The target was an endonuclease domain-containing protein from Pasteurellaceae.

Target sequence: MRKKESPRLKKFAKKLRNEMTQEEYLLWQEIRRRQINGVRFLRQKVIGNYIVDFVSLEKKLIIELDGSQHSEQIEYDNKRTSFLKQQGFQVVRFWNSEVVYEMDMVLEILWNLTTTEE

Starting nanobody (VHH) binder, numbered sequentially along the chain: QLQLVESGGGLVQAGGSLRLSCTASGSGIIMGWFRQGPGKEREFVASIGVYSGITYYVDSVKGRFTISRDNAKNTLYLQMNSLKSEDTAVYYCAALTIVDGRPFSHWGKGTRVTVSS

Predicted complex (target, then binder):
Amino acid sequence: MRKKESPRLKKFAKKLRNEMTQEEYLLWQEIRRRQINGVRFLRQKVIGNYIVDFVSLEKKLIIELDGSQHSEQIEYDNKRTSFLKQQGFQVVRFWNSEVVYEMDMVLEILWNLTTTEE
Amino acid sequence: QLQLVESGGGLVQAGGSLRLSCTASGSGIIMGWFRQGPGKEREFVASIGVYSGITYYVDSVKGRFTISRDNAKNTLYLQMNSLKSEDTAVYYCAALTIVDGRPFSHWGKGTRVTVSS
Repeated sequence: MRKKESPRLKKFAKKLRNEMTQEEYLLWQEIRRRQINGVRFLRQKVIGNYIVDFVSLEKKLIIELDGSQHSEQIEYDNKRTSFLKQQGFQVVRFWNSEVVYEMDMVLEILWNLTTTEE
Repeated sequence: QLQLVESGGGLVQAGGSLRLSCTASGSGIIMGWFRQGPGKEREFVASIGVYSGITYYVDSVKGRFTISRDNAKNTLYLQMNSLKSEDTAVYYCAALTIVDGRPFSHWGKGTRVTVSS
């Protein structure tokens, strides 16, 4: 009987293949080319020991997309978020379903998080 | 937990005006107003981005209601002009924050607005 692969291992394998998920693709189309507040985002950037989904280095903002959660994934994600915060980044996480069905909300949040004056 | 306290509701004649206030114990990144009329689901009324200043309104209140915020007082306002009987509802203040990386919504307990003919 084959062991069930962890979602973390599946995500790592996907990044080794240099592919985007559907949800990553959808969000990328909205944030690329400085569409949000003139801010440049990068995909699949290495920060410390982690590969992040999207990052703005100038705004110190990391965006992560998540599927369904298991308890072990929650603990790993919390440690990951804590490390990235210690590096000076703000981390925002969206469920994949939010990207698919509530993109307007996602973009409004990102617009506000990238507006740091006032 | 972020605390939101609404005030300014009351009874008003159609065509009249009211100003709702919401005092917040901290800051969100987006703040807004929702309302729930008798026998209806809660519906969006207006929102404002705390940093961006960008506002949104449901079509039925556009041109009549104005959302604004006093950053120094952590107070959100809804100026309601040309009130109609259809505006009768409990109005809820809402704020969106980021908690452990996740968007999280906070709600006040509401203030009642009754518009009489």

All structures and outcomes below were computed from a structural model and remain unverified by measurement.

## Design 1: p.Ile30His

The change p.Ile30His replaced a binder isoleucine that rested against Glu108 and Ile109 on a target helix. The design came out far behind the starting sequence in the prediction, so the start remained the baseline. It could not be placed reliably on the target. A polar ring probably made a poor partner for the target's hydrophobic Ile109.

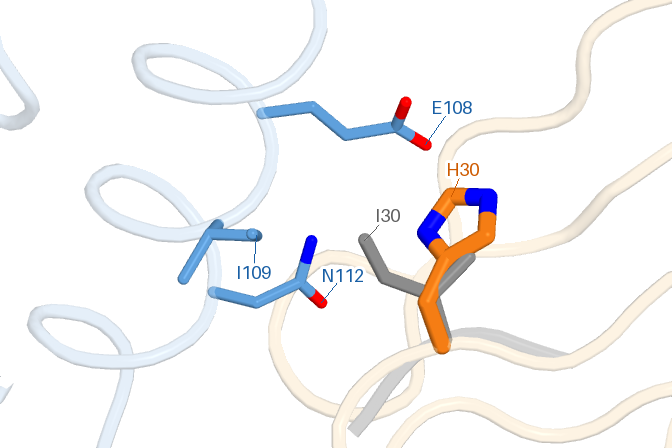
Close-up of p.Ile30His laid onto the baseline pose, with the old side chain in gray, the new one in orange and target Glu108, Ile109 and Asn112 in blue. In every panel, a dashed line is a polar contact in that particular model; only those that persist from model to model count as bonds in the text.

## Design 2: p.Ile30Leu

With p.Ile30Leu, the isoleucine touching target Glu108 and Ile109 became its isomer. This was predicted to be damaging and was not kept. No dependable binding pose emerged. Leucine is similarly hydrophobic but branches farther from the backbone, which suggested that shape mattered here.

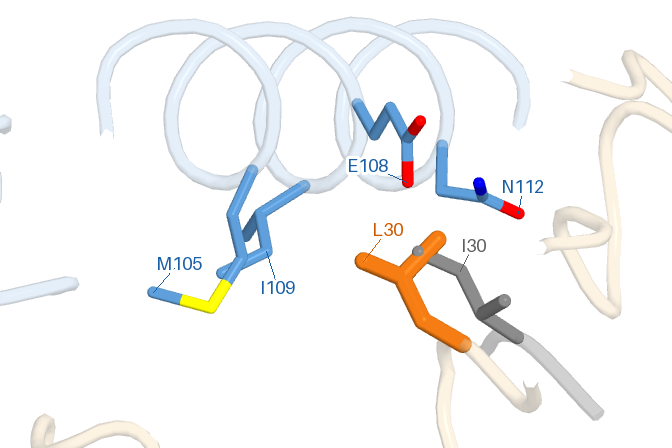
The change p.Ile30Leu beside target Met105, Glu108, Ile109 and Asn112.

## Design 3: p.Ile98Phe

Binder Ile98 only grazed target Gln90, Val91, Val92, Ile109 and Leu113, and p.Ile98Phe put an aromatic ring in its place. The design fell behind the baseline in the prediction and was dropped. Its contacts were uncertain, but the ring may have been too bulky or rigid for the space between the target's strand and helix.

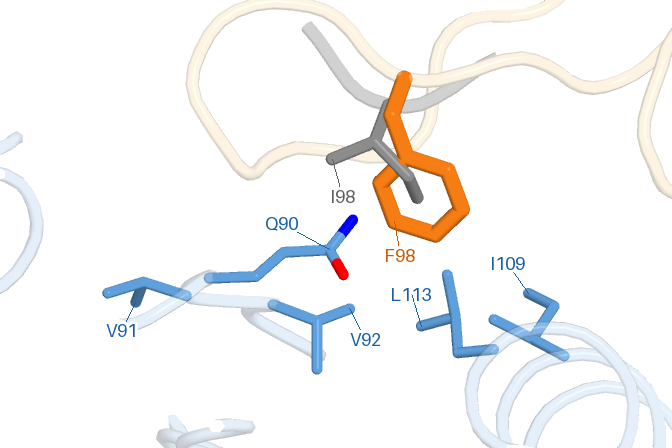
The change p.Ile98Phe among target Gln90, Val91, Val92, Ile109 and Leu113.

## Design 4: p.Gly49His

The change p.Gly49His added a side chain where the binder's glycine lightly brushed target Asn112. It was predicted to be severely damaging, and the baseline stood. The model gave no trustworthy pose. There may have been no room for histidine, or the binder loop may have needed glycine's backbone freedom.

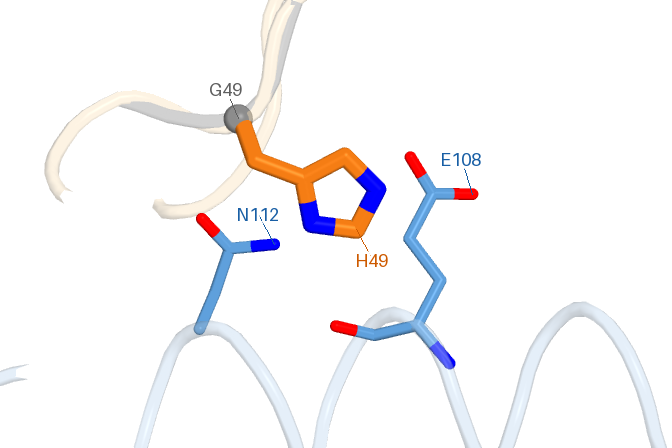
The change p.Gly49His overlaid on the baseline pose, with target Glu108 and Asn112.

## Design 5: p.Ile30Pro

In p.Ile30Pro, proline replaced the isoleucine lying against target Glu108 and Ile109. The prediction put this design behind, so isoleucine stayed. How the variant would sit on the target was unresolved. Proline is nonpolar, but it probably covered less of the helix and may have constrained the binder's backbone.

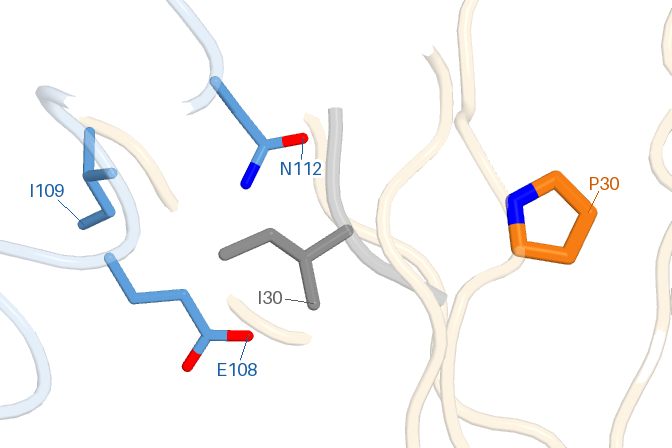
The change p.Ile30Pro superimposed on the baseline pose, near target Glu108, Ile109 and Asn112.

## Design 6: p.Ile30Lys

The change p.Ile30Lys brought a positive charge to the same contact with target Glu108 and Ile109. It came out far behind in the prediction and was discarded. No reliable complex was obtained. Lysine could in principle pair with the glutamate, but that possibility apparently did not make up for losing a compact hydrophobic side chain.

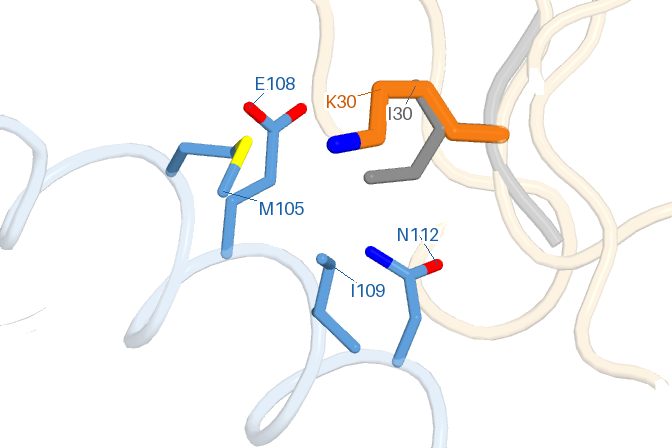
The change p.Ile30Lys laid onto the baseline pose, with target Met105, Glu108, Ile109 and Asn112.

## Design 7: p.Arg102Val

Binder Arg102 formed a salt bridge with target Asp66 and lay against target Trp95 and Arg93, despite the latter's like charge. Shortening it through p.Arg102Val was predicted to be highly damaging, and arginine was retained. The variant had no convincing pose. Valine presumably lacked both the charge for the aspartate and the reach for the tryptophan.

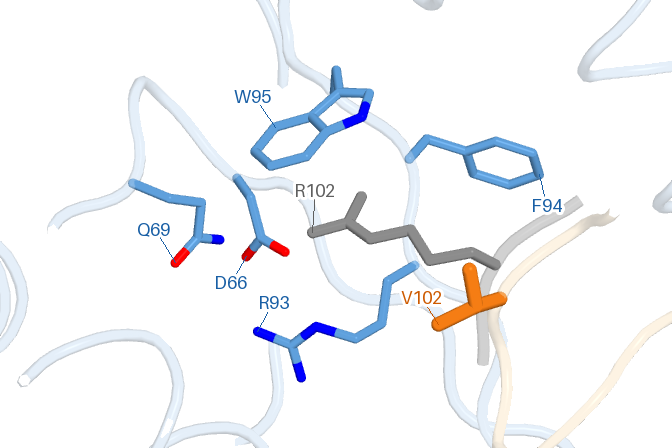
The change p.Arg102Val overlaid on the baseline pose, with target Asp66, Gln69, Arg93, Phe94 and Trp95.

## Design 8: p.Tyr51Trp

The change p.Tyr51Trp enlarged a binder residue that touched target Thr115 and hydrogen-bonded through its backbone to target Asn112. The design trailed the baseline in the prediction and was set aside. Its placement was uncertain, though a larger hydrophobic ring may have been ill suited to this polar stretch of the target.

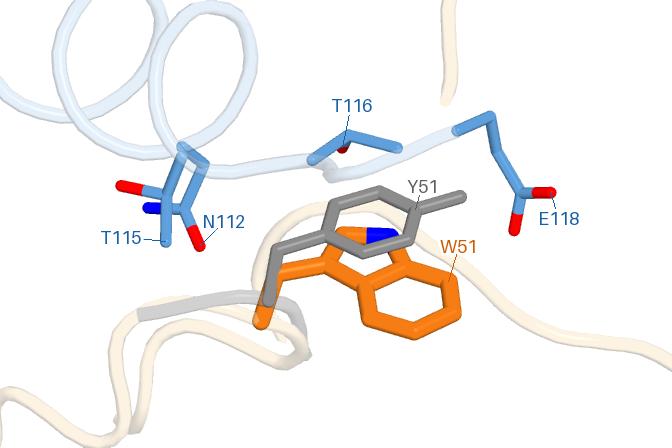
The change p.Tyr51Trp near target Asn112, Thr115, Thr116 and Glu118.

## Design 9: p.Tyr51Arg

In p.Tyr51Arg, arginine replaced the same tyrosine, with its backbone bond to target Asn112 and its contact with target Thr115. This design came out ahead in the prediction and became the baseline.

Binder Arg51 kept both interactions, added a hydrogen bond to the backbone of target Asn112, and lay against target Glu117 in a salt bridge. A flexible, positively charged side chain likely suited the acidic loop at the end of the target chain better than either aromatic ring.

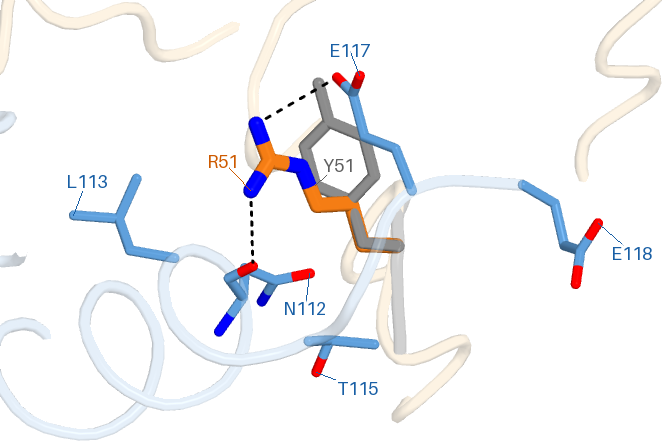
The change p.Tyr51Arg with target Asn112, Leu113, Thr115, Glu117 and Glu118.

## Design 10: p.Ile54Arg

On the baseline carrying Arg51, p.Ile54Arg replaced a binder isoleucine that leaned on target Trp111. The change was predicted to be advantageous and was carried forward.

Binder Arg54 still touched the tryptophan and also formed a salt bridge with target Glu108. That glutamate gained a hydrogen bond from binder Tyr56 and lost one from binder Ser47. Arginine probably served two purposes, covering the ring with its long side chain while its charged tip paired with the acid.

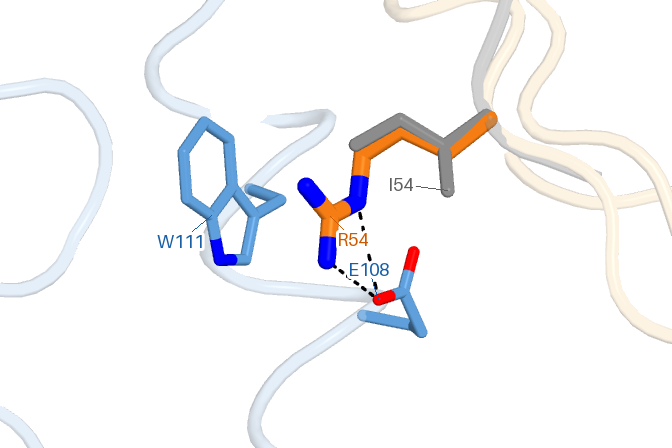
The change p.Ile54Arg beside target Glu108 and Trp111.

## Design 11: p.Arg54Leu

The change p.Arg54Leu put an aliphatic residue in place of the arginine spanning target Glu108 and Trp111. It finished behind the baseline in the prediction, and arginine stayed. Leucine preserved the tryptophan contact, but the salt bridge was gone, and target Glu108 switched its hydrogen bond from binder Tyr56 back to Ser47. Hydrophobic contact alone seemed to be worth less than contact combined with charge pairing.

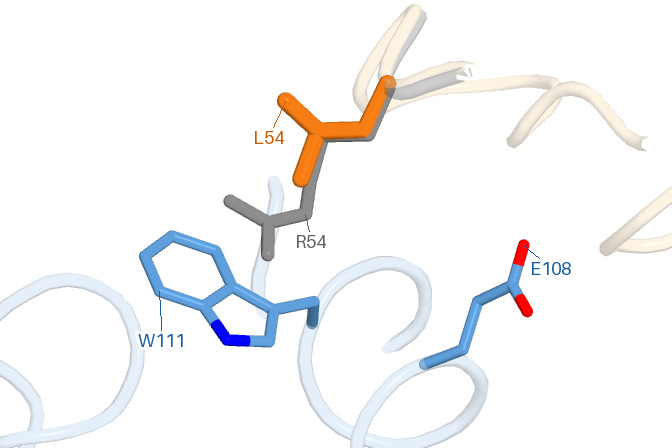
The change p.Arg54Leu beside target Glu108 and Trp111.

## Design 12: p.Arg54Tyr

With p.Arg54Tyr, an aromatic residue replaced the arginine that engaged target Glu108 and Trp111. The predicted damage was large, and the baseline was unchanged. Tyrosine made no consistent contact with the target, whose Glu108 again bonded to binder Ser47 instead of Tyr56. Losing the tryptophan contact as well as the salt bridge could explain why it fared worse than leucine.

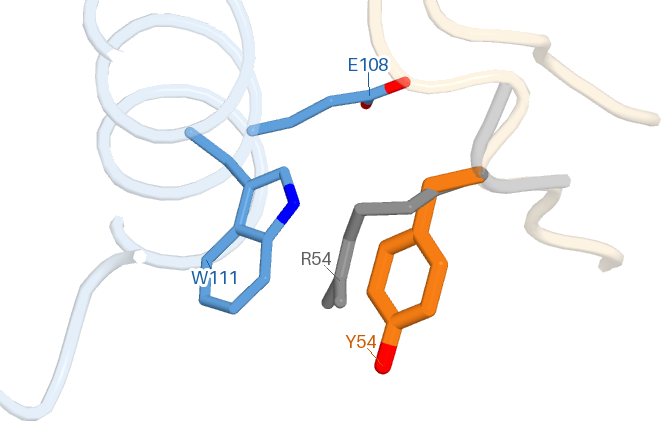
The change p.Arg54Tyr beside target Glu108 and Trp111.

## Design 13: p.Gly101Ala

Binder Gly101 made a backbone-to-backbone hydrogen bond with Arg93 on a target strand, and p.Gly101Ala added a methyl group there. The design came out far behind in the prediction and was not adopted.

Alanine kept the bond and touched target Val91 and Arg93, but contacts shifted elsewhere. Binder Val50 lost its backbone bond to target Asn112, binder Ile29 left target Ile109, and binder Ile30 traded target Glu108 for Asn112. Binder Phe44 and Tyr56 picked up target Met105 and Asp104, respectively. The methyl group may have nudged the whole binder into a less favorable position on the helix.

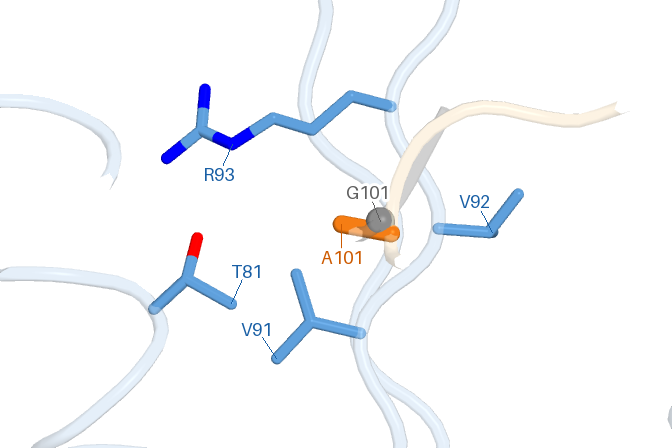
The change p.Gly101Ala with target Thr81, Val91, Val92 and Arg93.

## Design 14: p.Arg102Ser

The change p.Arg102Ser placed a small polar residue where arginine had paired with target Asp66 and rested on target Arg93 and Trp95. It was predicted to be very damaging, so the baseline held. No pose could be assigned with confidence. As with valine, the likely cause was the loss of length and positive charge, although these designs did not separate the two.

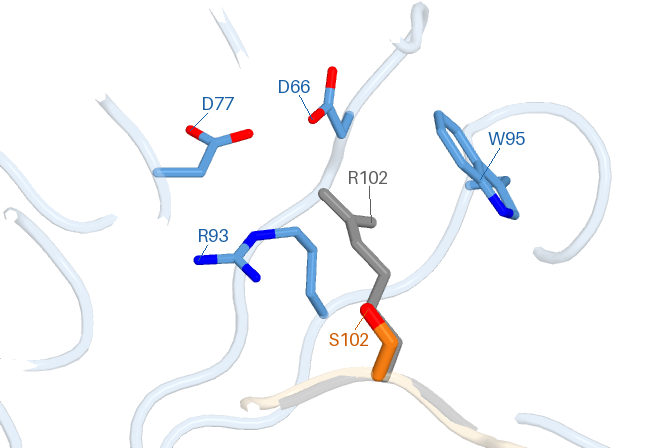
The change p.Arg102Ser with target Asp66, Asp77, Arg93 and Trp95.

## Design 15: p.Ile98Ser

In this baseline, binder Ile98 made only glancing contact with target Val92 and Ile109. Exchanging it through p.Ile98Ser left the design far behind in the prediction, and the change was dropped. The arrangement of the complex was unclear. A small hydroxyl-bearing side chain probably left these hydrophobic target residues poorly covered.

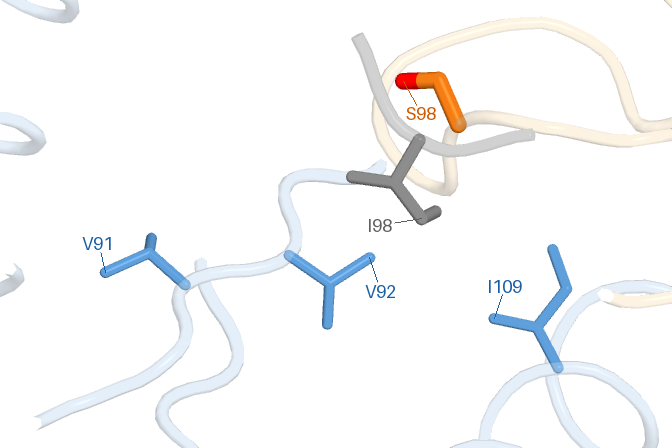
The change p.Ile98Ser superimposed on the baseline pose, with target Val91, Val92 and Ile109.

## Design 16: p.Ile98Leu

The change p.Ile98Leu moved the branch point of the side chain that skimmed target Val92 and Ile109. The prediction placed this design ahead, making it the new baseline.

Binder Leu98 settled against target Val92 and Leu113. Elsewhere, binder Ile29 gained contact with target Asn112, and binder Pro103 with target Met105. Leucine's shape likely fitted the hydrophobic space between strand and helix better than isoleucine's, without the bulk of phenylalanine or the polarity of serine.

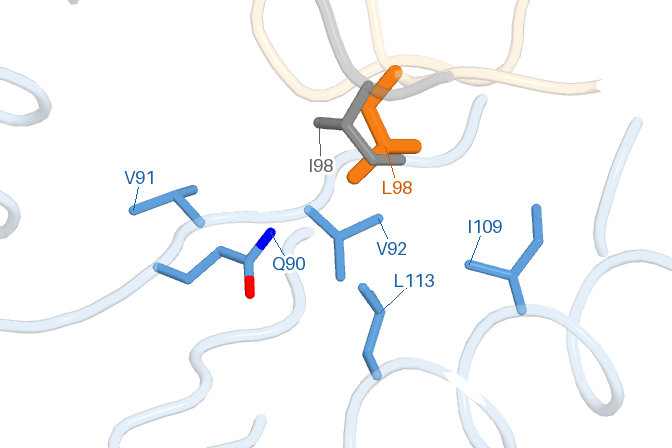
The change p.Ile98Leu among target Gln90, Val91, Val92, Ile109 and Leu113.

## Best design

The best of the series carried p.Tyr51Arg + p.Ile54Arg + p.Ile98Leu. It came out far ahead of the start in the prediction, and its interface was modelled with confidence.

Final sequence: QLQLVESGGGLVQAGGSLRLSCTASGSGIIMGWFRQGPGKEREFVASIGVRSGRTYYVDSVKGRFTISRDNAKNTLYLQMNSLKSEDTAVYYCAALTLVDGRPFSHWGKGTRVTVSS

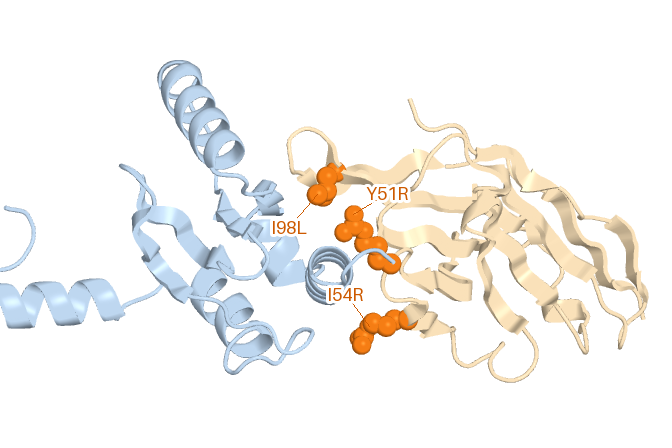
The whole final complex, with the target in pale blue, the binder in pale orange and the side chains from p.Tyr51Arg + p.Ile54Arg + p.Ile98Leu as orange spheres.

## What the predictions favored

The predictions favored arginine at binder positions 51, 54 and 102, paired with target Glu117, Glu108 and Asp66 and lying against target Thr115, Trp111 and Trp95, respectively. Hydrophobic sites called for aliphatic side chains of a particular shape: isoleucine at binder position 30 against target Ile109, and leucine at 98 against target Val92 and Leu113. Glycine was preferred at binder positions 49 and 101.

Several unvaried residues also supported the modelled interface. Binder Val50 and Ser52 hydrogen-bonded to target Asn112, binder Tyr56 bonded to target Glu108, and binder Leu96 and Pro103 covered target Met105 and Ile109.

On the binder, the predictions argued against aromatic rings at 51, 54 or 98, uncharged replacements for the arginines, polar or charged residues at 30 or 98, and added bulk at either glycine. A nearby target acid was not reason enough to add a positive charge, which was favored where the new side chain also preserved the existing packing.